# Sculpting a minibinder for threonylcarbamoyl-AMP synthase

The target was a bacterial threonylcarbamoyl-AMP synthase.

Target sequence: MISRHTLRRATGVLAAGGVIAYPTEGVFGLGCLPGNAAAVQRILEMKNRNSNLGFILVASSIDQLLPYIGQLGDKPLARLLAREKLPVTWVVAASAEAPRWITGDRDTIAVRISRHPIVRALCEAADSALVSTSANISGRPPASSRLAVQRMFGGLVDMITPGETGGLGGPTELRDADTGKLLRAGPKK

Starting binder sequence: MEFTEDERHLIEDAREWKKEGGNLDDFNVNAYLDPADKRALLKRFAGLDSSSPADVIDFLKRLLA

All structures and binding outcomes here were predicted from models, not measured.

## Round 1: D37V

The binder's D37, in its second helix, hydrogen-bonded to target H5. Changing it to valine was predicted to make binding far worse. The variant had no reliable docked position, perhaps because valine's side chain cannot hydrogen-bond. The starting design remained the current lead.

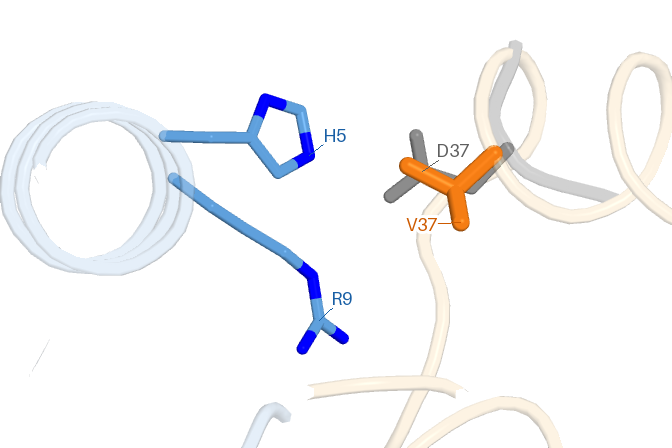
D37V beside target H5 and R9, with the old side chain gray, the new one orange and target residues blue. Dashes in these pictures mark polar contacts in a single prediction; the text goes by what most predictions agree on, which may be fewer bonds.

## Round 2: N28V

Binder loop residue N28 hydrogen-bonded to the backbone of target G154 and V157, and through its own backbone to target Q150. N28V was a large loss for predicted binding. The complex could not be modelled with confidence, plausibly because valine lacks the amide that gripped the target's loop.

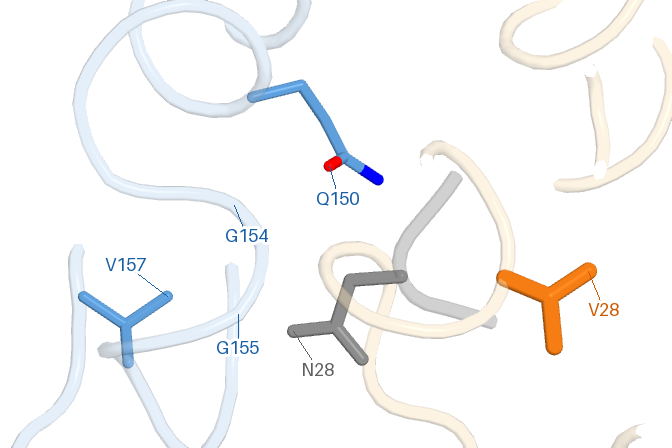
N28V laid onto the earlier pose, with target Q150, G154, G155 and V157.

## Round 3: D37E

This substitution lengthened the binder acid that bonded to target H5. Versus the current lead, the variant was predicted to be the weaker binder. E37 kept that bond and gained a salt bridge to target R9, but binder D6 and D34 lost their contacts with R9. The trade may have been a poor one.

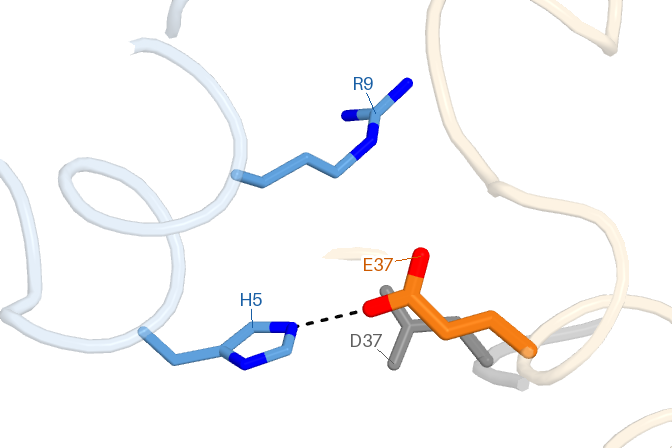
D37E with target H5 and R9.

## Round 4: E16Y and E20F

In the binder's first helix, E16 rested against target L147 and E20 formed a salt bridge with target R151. Making both aromatic was computed to strongly disfavor complex formation. No trustworthy pose emerged. Losing the charge pair could have contributed, though neither substitution was tested alone.

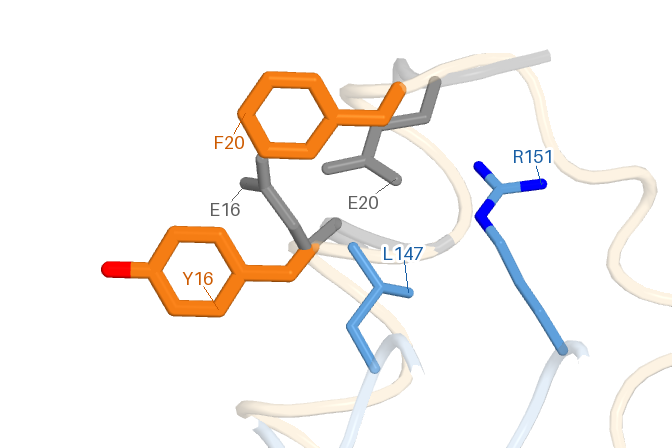
E16Y and E20F with target L147 and R151.

## Round 5: W17E and N28L

Binder W17 lay across target L147, Q150 and R151, while N28 held the target's backbone at G154 and V157. Substituting glutamate and leucine made the design bind far worse in the prediction. Its placement became uncertain, possibly because a broad packing surface and a hydrogen-bonding amide disappeared together.

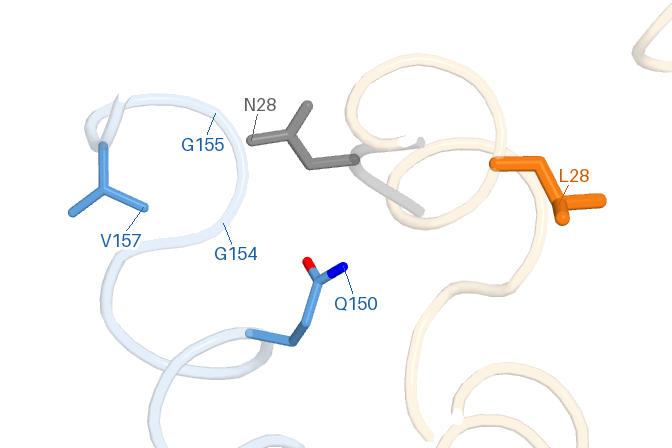
N28L laid onto the earlier pose, with target Q150, G154, G155 and V157.

## Round 6: H9P

Binder H9, early in the first helix, leaned on target P162. H9P was a predicted gain for binding and became the current lead.

P9 only grazed target R146 and P162. Nearby, binder D6 exchanged its salt bridge with target R9 for a hydrogen bond to target S3 and contact with H5. Proline restricts the backbone and is often tolerated near the start of a helix, so it may have helped by positioning its neighbors.

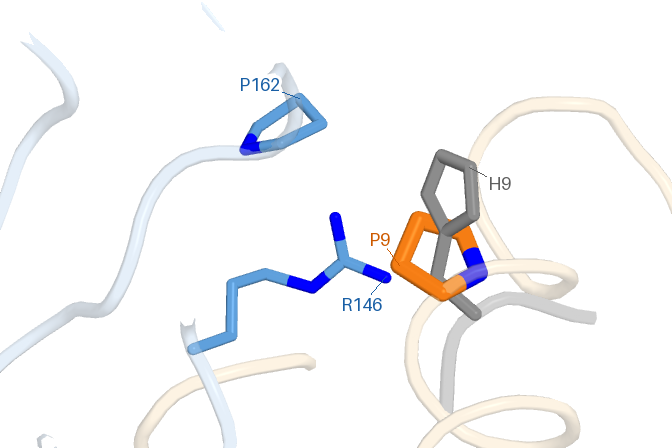
H9P with target R146 and P162.

## Round 7: D37E

In the new lead, D37 both touched and hydrogen-bonded to target H5. The glutamate variant was expected to bind more weakly than this lead. E37 preserved both interactions, so the contacts did not explain the decline.

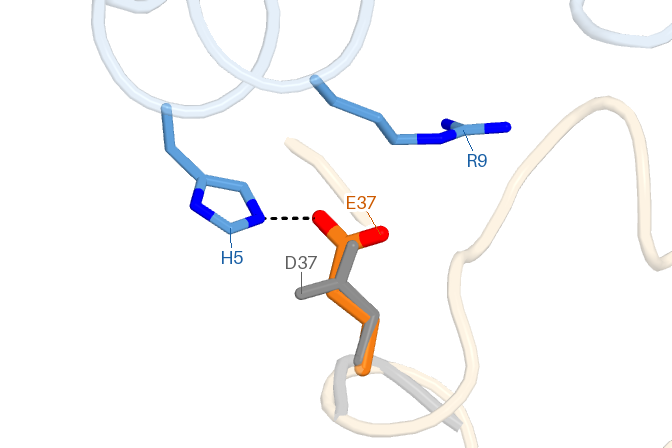
D37E alongside target H5 and R9.

## Round 8: A31P and K38M

Binder loop residue A31 sat against target M159 and I160, with backbone hydrogen bonds to target R9 and I160. K38, in the binder's second helix, had no consistent target contact. Together, the substitutions were predicted to favor complex formation, and both were carried forward.

P31 kept the I160 bond and extended its packing to target G154 and V157, although the R9 bond was absent from this model. Binder Y32 gained contact with target I160, and binder P9 with target R146. Binder N28 traded its bonds to the target's G154 and V157 backbone for another to Q150. Proline may have stiffened the loop while covering more nonpolar surface, but its effect could not be separated from that of K38M.

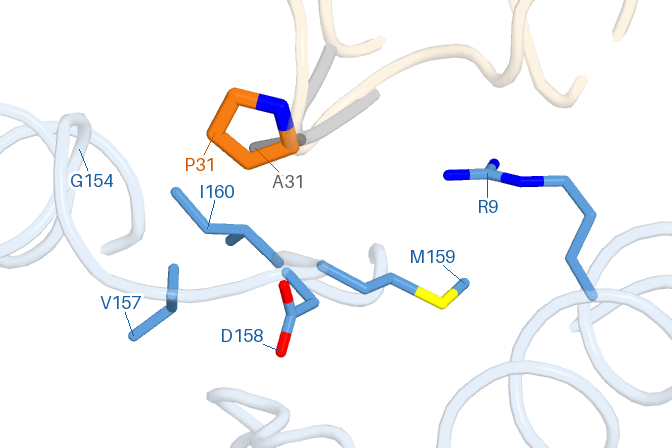
A31P with target R9, G154, V157, D158, M159 and I160.

## Round 9: Y32H

Binder loop residue Y32 touched target I160 and made a backbone hydrogen bond to target R9. Histidine here made modelled binding much worse. No dependable pose was found, and the smaller, more polar ring may have been unable to replace tyrosine's packing.

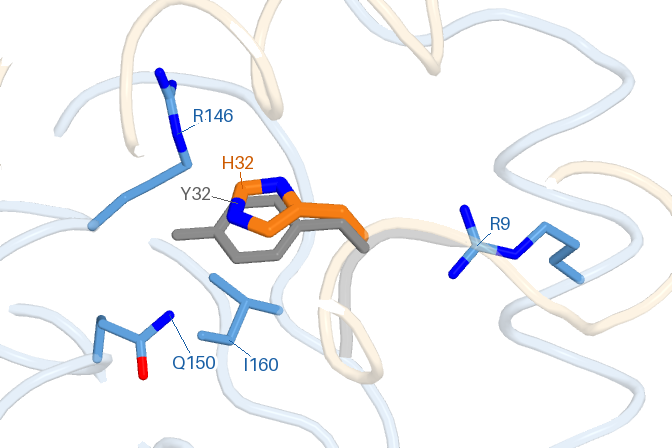
Y32H laid onto the earlier pose, with target R9, R146, Q150 and I160.

## Round 10: F45H

F45, in the binder's second helix, made no lasting contact with the target. F45H was a gain for computed binding and joined the current lead. H45 made no lasting contact either, leaving the improvement unexplained by the interface.

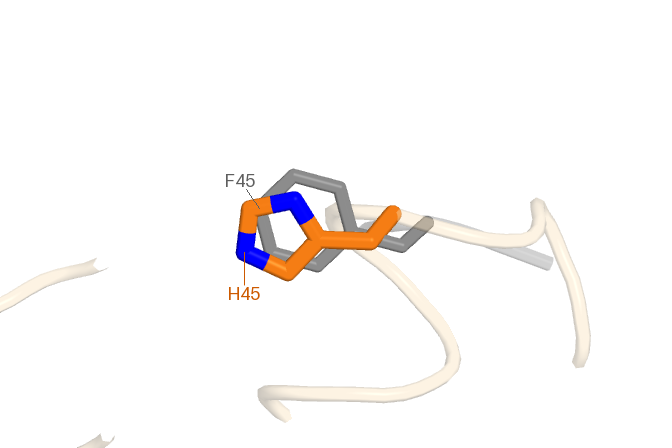
F45H, with no target residue close enough to be drawn.

## Round 11: E12R and Y32E

E12, in the binder's first helix, formed a salt bridge with target R146, while Y32 contacted target R9 and I160. Against the current lead, this double variant was predicted to be much the weaker binder. It could not be placed reliably. Arginine might repel R146, and glutamate would suit nonpolar I160 poorly, so either could have been responsible.

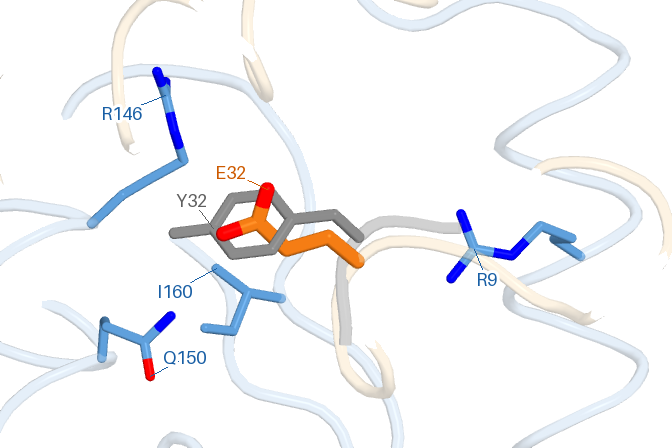
Y32E laid onto the earlier pose, with target R9, R146, Q150 and I160.

## Round 12: P31E

In the current lead, P31 nestled against target G154, V157, M159 and I160, with backbone bonds to R9 and I160. P31E was predicted to strongly disfavor complex formation.

The binder shifted. E31 formed a salt bridge with target R146 and hydrogen bonds to T6 and I160, but retained packing only with M159. Binder D6 lost its bonds to target S3 and T6, and binder D13 approached the like-charged target E164. The new polar contacts apparently could not make up for the lost fit.

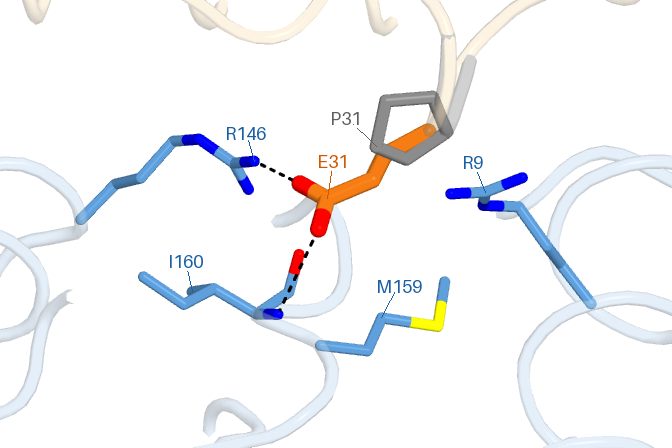
P31E with target R9, R146, M159 and I160, the old binder laid onto the new pose.

## Round 13: Y32N

Asparagine replaced binder Y32, which contacted target R9 and I160. The design was predicted to bind far worse. N32 merely brushed target R146 and I160, and the backbone bond to R9 vanished. Binder E12 also lost its salt bridge to target R146. Tyrosine's bulk may therefore have supported the surrounding interface too.

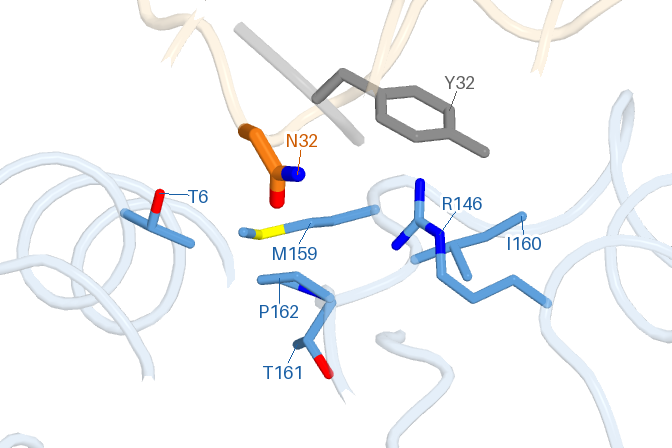
Y32N with target T6, R146 and M159 through P162, the old binder laid onto the new pose.

## Round 14: L33F

Binder loop residue L33 only skimmed target R9. L33F was a loss for predicted binding. Phenylalanine made no closer contact, and neighboring Y32 lost its packing against target I160, suggesting that the larger side chain disturbed the loop.

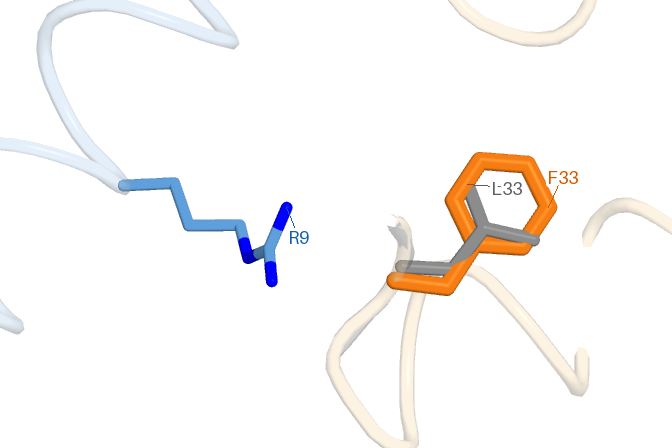
L33F with target R9.

## Round 15: D37E

Binder D37 still touched and hydrogen-bonded to target H5. Compared with the current lead, the glutamate variant was again modelled as the weaker binder. It kept the H5 contacts and added a salt bridge to target R9, so the contacts offered no clear reason. Across three backgrounds, the shorter acid seemed to fit better.

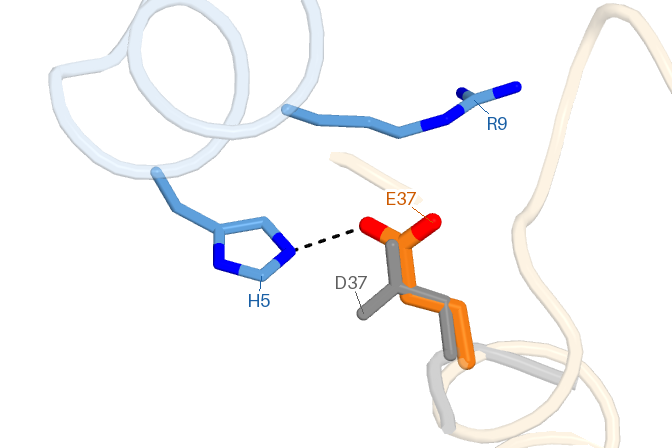
D37E next to target H5 and R9.

## Round 16: W17H and Y32H

Binder W17 covered target L147, Q150 and R151, and Y32 met target R9 and I160. Changing both to histidine was expected to heavily disfavor complex formation. H17 hydrogen-bonded to R151 but lost tryptophan's packing, while H32 kept the R9 backbone bond but lost I160. Smaller rings probably covered too little surface, though the share due to W17H was not isolated.

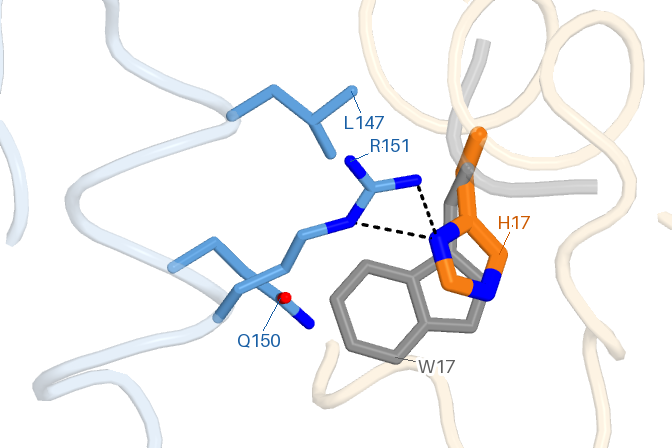
W17H with target L147, Q150 and R151.

## The best design

The lead from round 10 finished on top. It carried H9P, A31P, K38M and F45H, had a confidently modelled interface, and was predicted to bind far better than the starting design.

Final binder sequence: MEFTEDERPLIEDAREWKKEGGNLDDFNVNPYLDPADMRALLKRHAGLDSSSPADVIDFLKRLLA

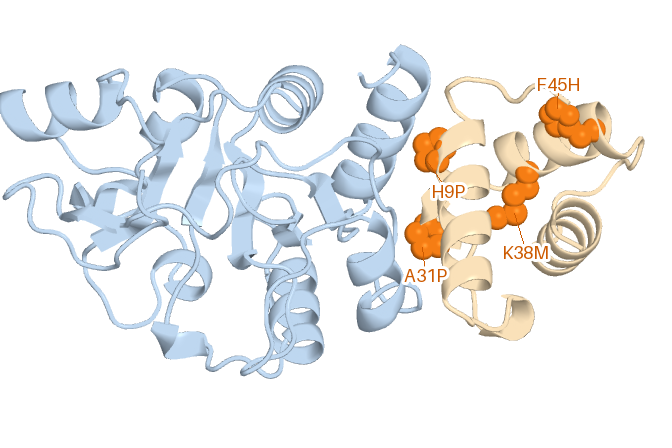
The final complex, with the target pale blue, the binder pale orange and side chains that differ from the start as orange spheres.

## What this target wants

The predictions favored a binder loop fitted closely to the target's G154 to I160 stretch: a hydrogen-bonding asparagine at 28, a compact proline at 31 and a large aromatic tyrosine at 32, with leucine preferred over phenylalanine at 33.

Around that loop, the best model paired binder acids E12 and D13 with target R146, and E20 with target R151. Binder W17 spread across target L147, Q150 and R151, with E16 also meeting L147. Of these helix positions, those tested were changed only in pairs, so their individual importance remained uncertain. Near the target's N-terminus, binder D6 bonded to S3 and T6, and aspartate was preferred at binder position 37, facing target H5.

Binder P9 and H45 were favored despite little or no direct contact, whereas M38 was never assessed alone. The predictions argued against swapping polar interface residues for hydrophobic ones, shrinking the contacting aromatics, or introducing glutamate at 31 or 37, even when it created a salt bridge.